A binder for this site on bacterial molybdopterin-guanine dinucleotide biosynthesis protein A faces a mixed chemical problem. It has to pair with exposed strand backbone, cover a patch of aromatic and aliphatic side chains, and accommodate the charges of both signs that surround them.

The target sequence is: MHRIIEIKPLENFKVWLKFSDGVEGTIDLSDIAGKGVFASFNDPKYFHAVFIDPATHTLAWPGGIDLCPDSLYTEITGVEIHSQLTHA

The starting binder is a nanobody (VHH): QWQLVESGGGLVQAGGSLRLSCTASGFTSDDLVFAWYRQTAGNEREWVAFISDDGITLYAKSVKGRFTISRDNAKNTVYLQMNSLKPEDTAVYYCATIDTSEDNINPQMYWGQGTPVTVSS

Backbone model:
Amino acid sequence: MHRIIEIKPLENFKVWLKFSDGVEGTIDLSDIAGKGVFASFNDPKYFHAVFIDPATHTLAWPGGIDLCPDSLYTEITGVEIHSQLTHA
Amino acid sequence: QWQLVESGGGLVQAGGSLRLSCTASGFTSDDLVFAWYRQTAGNEREWVAFISDDGITLYAKSVKGRFTISRDNAKNTVYLQMNSLKPEDTAVYYCATIDTSEDNINPQMYWGQGTPVTVSS
Repeated sequence: MHRIIEIKPLENFKVWLKFSDGVEGTIDLSDIAGKGVFASFNDPKYFHAVFIDPATHTLAWPGGIDLCPDSLYTEITGVEIHSQLTHA
Repeated sequence: QWQLVESGGGLVQAGGSLRLSCTASGFTSDDLVFAWYRQTAGNEREWVAFISDDGITLYAKSVKGRFTISRDNAKNTVYLQMNSLKPEDTAVYYCATIDTSEDNINPQMYWGQGTPVTVSS
């Protein structure tokens, strides 16, 4: 499992992250923000309360929301959302 | 070194009230946000309430309308006023904080030791 070691919340539902192997990048959470369990992301003070869970090294928020590090790693390094075959 | 010290837990009858306090010390940031969590035996910690550095609050559905989170920034203290308590509210209550300052690139949740609350029927 990839381990997140540094994070910075940014504007417009973006978060910069760095992994223990030195991979870094910015993820965009605007597609999920405000939907379902992510409804509170529309409060900027809550969104900016993101932290690194020390047991799992995940991207997490108060209230039990977390995002899988392996999925985030793949989003940054693997087939990008814009590079998927279905959009061109 | 930083500390989070909870107090105010105890035994109370259903329908009663308790006020929990948590004082933060040794943190160098003015940008602390706070949360309360609770934990029953055999279960993961459950979020209860959140308060931002400027006083924005959020509550879990199970406690909304009964619990109120507040803070006194001059004392670096957060409170949880718990009213209309039910046996289901029996848990160890934990104070937690995150340093949300822009220069903190490794924000982690820091936990207090917990204060037990028992609500008897």

Every structure and every effect on binding described here is inferred by computation, and none has been observed in an experiment. Residues are numbered sequentially along each chain, not by an antibody scheme.

In the starting model, the binder's CDR3 makes backbone hydrogen bonds with target I7 and I52 and covers target F51 and P62. CDR2 meets the helical stretch around target K45 and Y46, while framework residues Y37 and W47 contact target G63. Each mutant is made from, and compared with, the best design so far, called the incumbent.

The first mutant carries N106→R in CDR3, where the asparagine only grazes target I5 and I52. It is predicted to bind better and becomes the incumbent. The arginine lies against target E6 and forms a salt bridge with it, so the gain probably comes from giving that carboxylate an oppositely charged partner.

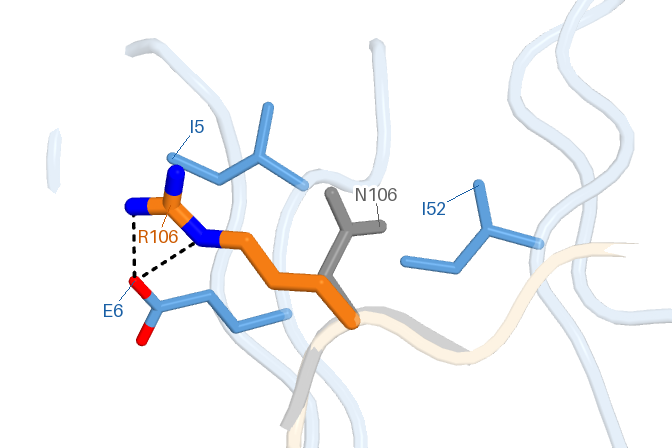
N106→R is shown near target I5, E6 and I52, with the old side chain in gray, the new one in orange and target residues in blue. The close-ups each come from a single predicted structure, whose polar contacts are dashed; the text goes by what most predictions agree on, which may be fewer bonds.

Next door, P107→Y replaces a proline that rests on target I7 and F51 and shares a backbone hydrogen bond with target I52. The replacement is predicted to be severely damaging and is dropped. Tyrosine keeps the hydrogen bond and the I7 contact, but exchanges F51 for target P9 and V50. Binder I56, T100 and R106 also lose packing contacts, which suggests that the large ring disturbs the fit well beyond its own position.

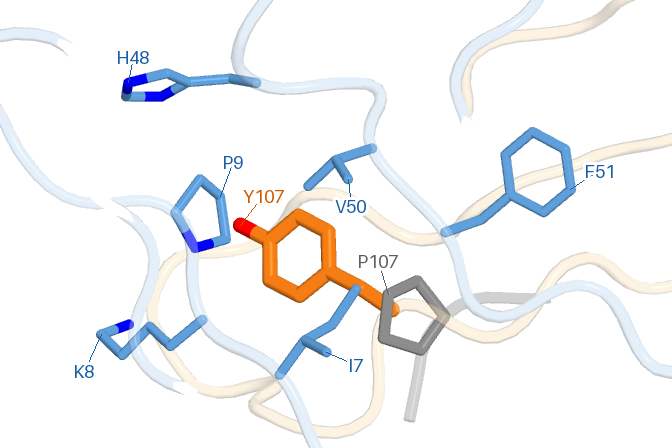
P107→Y is shown with target I7, K8, P9, H48, V50 and F51.

Also in CDR3, I105→L alters a residue that touches target E6 and pairs its backbone with target I7. This is expected to enhance affinity, and it is carried forward alongside R106. Leucine preserves both interactions and also reaches target K8, perhaps because branching farther from the backbone suits the aliphatic stems of these charged side chains. Elsewhere, binder Y37 gains a hydrogen bond to the backbone of target G63, and binder I56 slips off target D43.

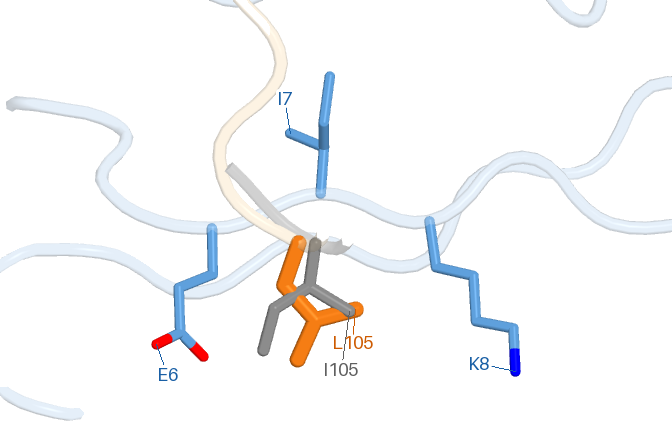
I105→L is shown with target E6, I7 and K8.

L105→T puts a small polar residue in place of the leucine that spans target E6 and K8. The mutant is predicted to bind worse, so leucine stays. Threonine keeps the backbone pairing and adds a hydrogen bond to E6, but it no longer reaches K8. The new polar interaction apparently does not repay the lost nonpolar coverage.

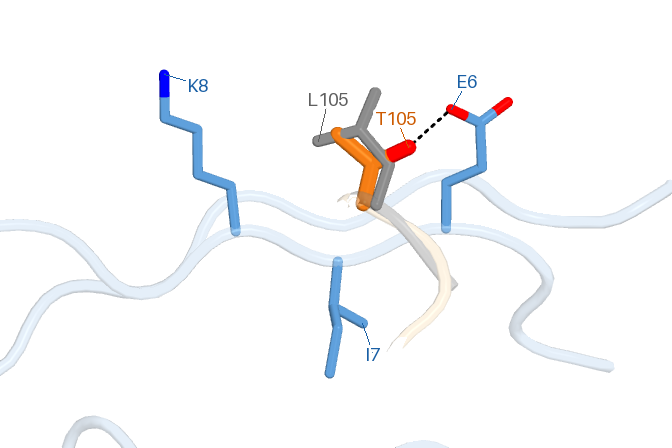
L105→T is shown with target E6, I7 and K8.

In CDR2, S52→A removes the hydroxyl from a serine lying against target K45. The replacement is predicted to be tolerated, with no clear gain, and the incumbent stands. Alanine still touches K45, while binder D53 and I56 pick up packing against target K45 and D43 respectively. The hydroxyl seems to contribute little.

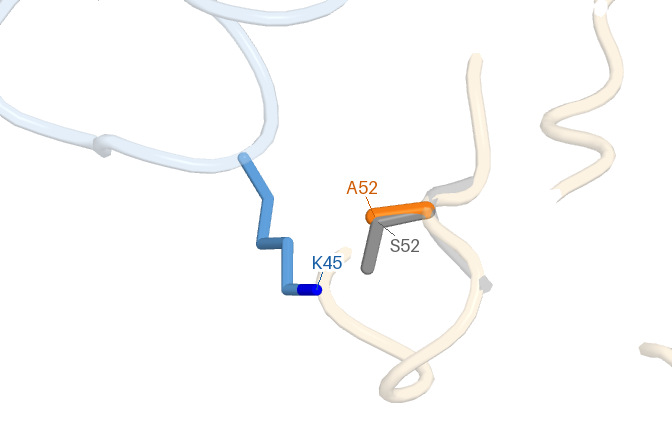
S52→A is shown beside target K45.

T28→P changes a CDR1 residue that has no lasting contact with the target. Predicted binding is about the same, and the mutant is not adopted. Proline makes no steady contact either, so its more restricted backbone is presumably of little consequence to the interface.

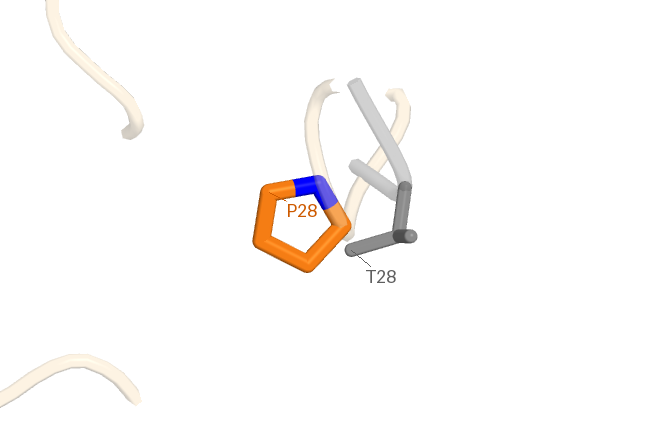
T28→P is shown with no target residue close enough to draw.

P107→Y comes up again, now in the incumbent containing L105, and again removes the proline from target I7 and F51. It is expected to reduce affinity sharply, and proline is retained. The tyrosine once more touches target I7, P9 and V50 but not F51. This time the binder also loses the Y37 hydrogen bond, the contact of I98 with target P62, and the packing of R106 against target E6. Similar results in two backgrounds point to a poor fit of tyrosine itself.

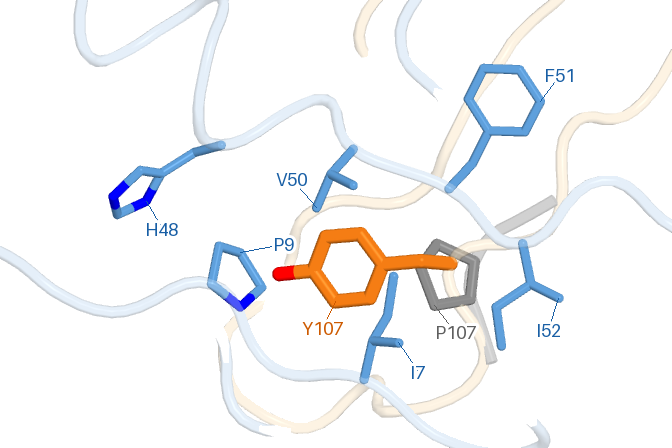
P107→Y is shown with target I7, P9, H48, V50, F51 and I52.

I98→V shortens a CDR3 side chain that covers target F51 and P62. The mutant is predicted to bind about as well as the incumbent, which keeps its place. Valine holds on to F51 but gives up P62, a loss that may matter little because binder F50 and M109 also cover that proline.

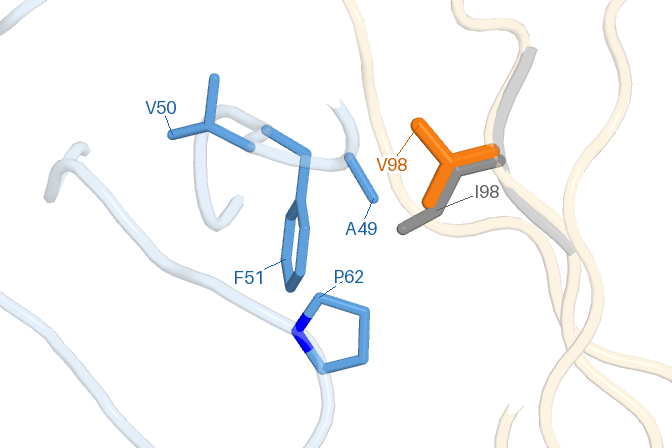
I98→V is shown with target A49, V50, F51 and P62.

With P107→R, a long cationic side chain takes the proline's place against target I7 and F51. This is predicted to be damaging and is not kept. Arginine retains the proline's contacts, adds target P9, and hydrogen-bonds to the backbone of target H48 and V50. However, neighbouring R106 loses both its packing and its salt bridge with target E6, and binder Y37 loses its hydrogen bond. As with tyrosine, extra bulk seems to cost interactions elsewhere, although keeping F51 may explain the smaller penalty.

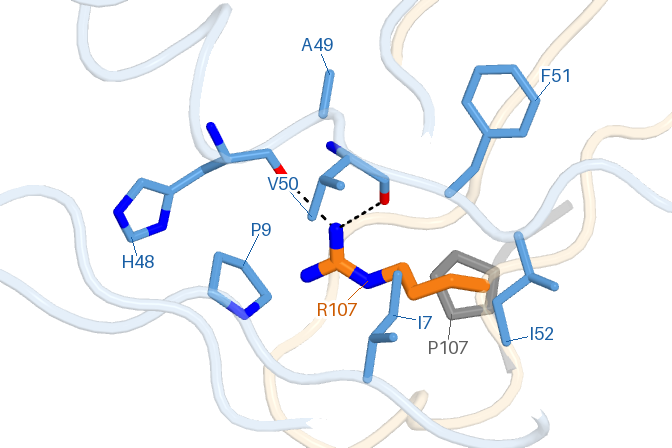
P107→R is shown with target I7, P9 and the stretch from H48 to I52.

M109→W exchanges a flexible CDR3 methionine, lying over target F51 and P62, for a rigid indole. The mutant is predicted to bind far worse and is set aside. Tryptophan touches the same residues, and some peripheral contacts appear, including binder T100 with target H48. Yet binder I98 leaves P62 and the Y37 hydrogen bond disappears, so the ring probably crowds its neighbours out of position.

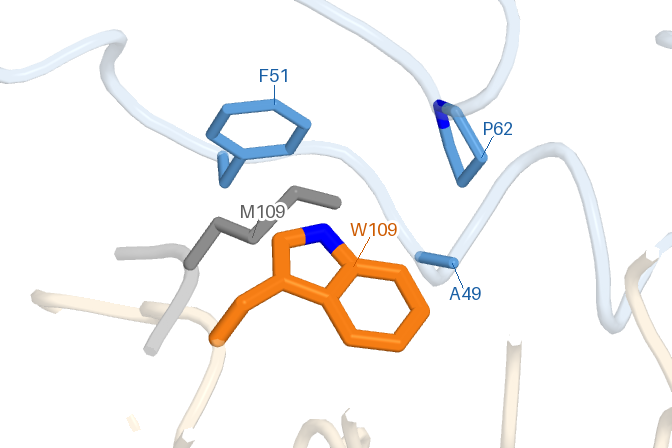
M109→W is shown with target A49, F51 and P62.

I56→K introduces a positive charge in CDR2, where the isoleucine only brushes target D43. Affinity is expected to be essentially unchanged, and the incumbent remains. Lysine settles against D43 without a modelled salt bridge, a reminder that neighbouring opposite charges do not guarantee a gain.

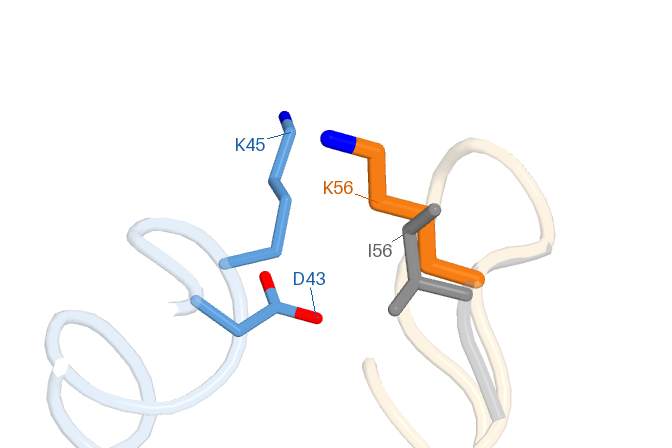
I56→K is shown with target D43 and K45.

R106→E reverses the charge of the binder residue that is salt-bridged to target E6. The reversal is expected to reduce affinity and is discarded. Two carboxylates now sit close together, and binder Y37 loses its hydrogen bond as well. Trading attraction for repulsion is the likely cause.

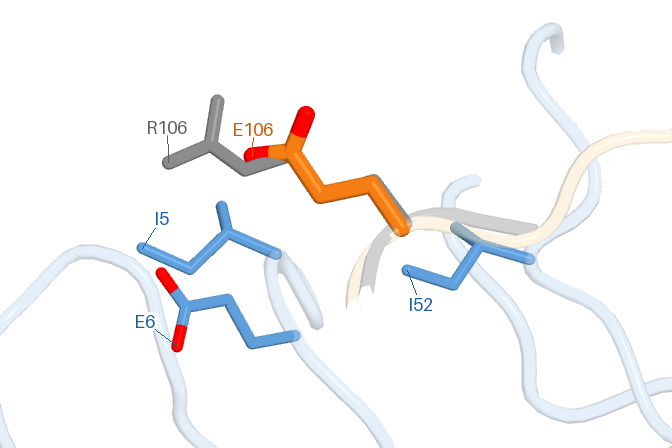
R106→E is shown with target I5, E6 and I52.

The next mutant combines T28→P in CDR1, I56→L and T57→A in CDR2, and R106→N in CDR3. Beforehand, T28 and T57 have no steady target contact, I56 skims target D43, and R106 pairs with target E6. The combination is predicted to be advantageous, and all four replacements pass into the new incumbent. L56 now rests against D43, P28 and A57 make no steady contact, and N106 gives up the salt bridge for a light touch on target I5 and I52. The contacts do not readily explain the gain, and no single replacement can take the credit, but the salt bridge appears dispensable in this background.

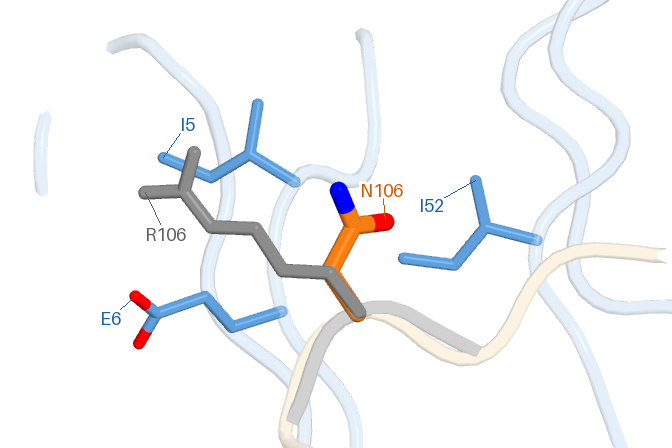
R106→N is shown with target I5, E6 and I52.

Another combination joins F50→W, L56→V and L58→A in CDR2 with N104→L in CDR3. In the incumbent, F50 contacts target Y46, A49 and P62, L56 meets target D43, L58 leans on target Y46, and N104 scarcely reaches target I7. This mutant is predicted to bind much worse and is rejected. No reliable bound arrangement emerges, so its contacts cannot be described. Enlarging F50 while trimming L58 might spoil the fit around Y46, but the four effects cannot be separated.

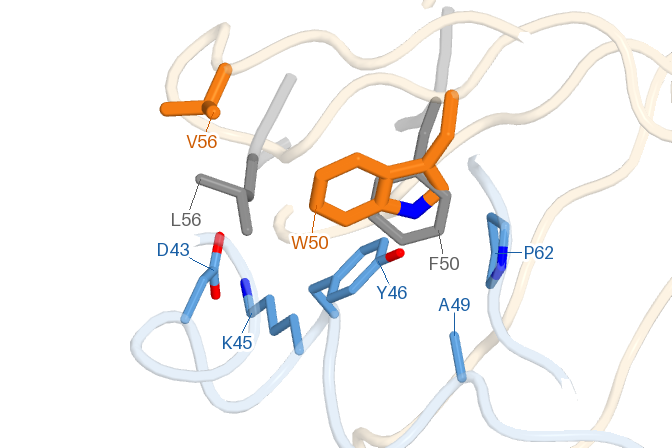
F50→W and L56→V are shown with target D43, K45, Y46, A49 and P62.

D54→S removes a CDR2 carboxylate from a residue lying against target K45. The replacement is predicted to be damaging, so aspartate stays. Serine makes only glancing contact with the lysine. Although D54 has no modelled salt bridge, its packing and its negative charge near K45 may both help.

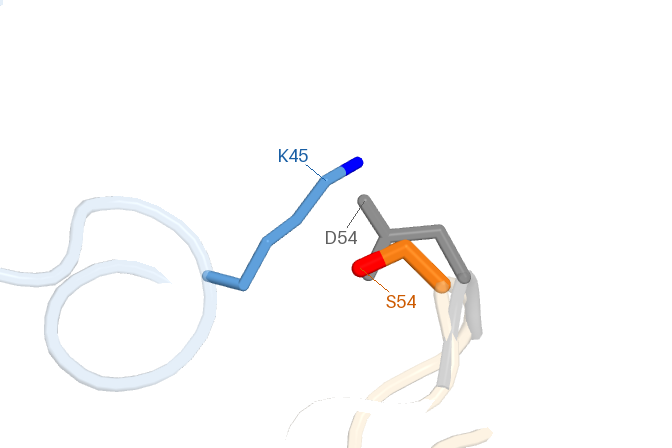
D54→S is shown beside target K45.

L105→Y places an aromatic ring where leucine lies across target E6 and K8 and pairs with the backbone of target I7. It is predicted to be tolerated but does not displace the incumbent. Tyrosine keeps those interactions and reaches target W16, while binder E102 gains a backbone hydrogen bond to K8. The position seems to have room to spare, with little further reward once E6 and K8 are covered.

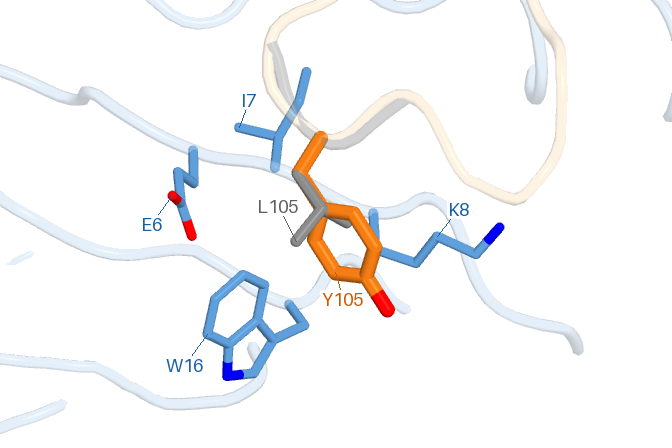
L105→Y is shown with target E6, I7, K8 and W16.

The best design overall is the incumbent left by the T28→P, I56→L, T57→A and R106→N combination. It differs from the start by T28→P, I56→L, T57→A and I105→L, since position 106 has returned to asparagine. It is predicted to bind far better than the starting nanobody, and its interface is modelled with confidence.

Its sequence is: QWQLVESGGGLVQAGGSLRLSCTASGFPSDDLVFAWYRQTAGNEREWVAFISDDGLALYAKSVKGRFTISRDNAKNTVYLQMNSLKPEDTAVYYCATIDTSEDNLNPQMYWGQGTPVTVSS

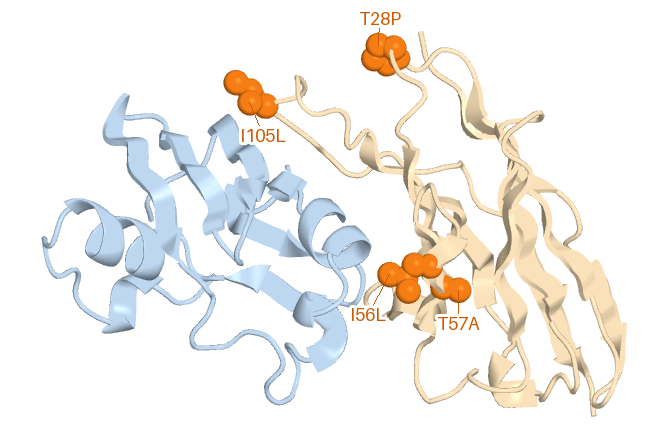
The whole final complex is shown with the target in pale blue, the binder in pale orange and the side chains that differ from the start as orange spheres.

For this target, the predictions favor a CDR3 whose backbone pairs with target I7 and I52 through binder positions 105 and 107. Position 105 wants a largely nonpolar side chain that spans target E6 and K8, with leucine sufficient and tyrosine comparable. The patch formed by target I7, F51 and P62 is best served by compact proline at 107, flexible methionine at 109, and isoleucine or valine at 98. At 106, arginine helps as a single replacement, though the best design manages with asparagine.

In CDR2, the favored design keeps acidic D53 and D54 beside target K45, hydrophobic F50 and L58 against target Y46, and leucine at 56 next to target D43, while serine or alanine serves at 52. Framework Y37 and W47 remain against target G63, although neither they nor F50, D53 and L58 are tested individually. The predictions argue against tyrosine or arginine at 107, tryptophan at 109, threonine at 105, glutamate at 106 and serine at 54. Larger side chains that add local contacts are a poor trade when they dislodge the interactions around them.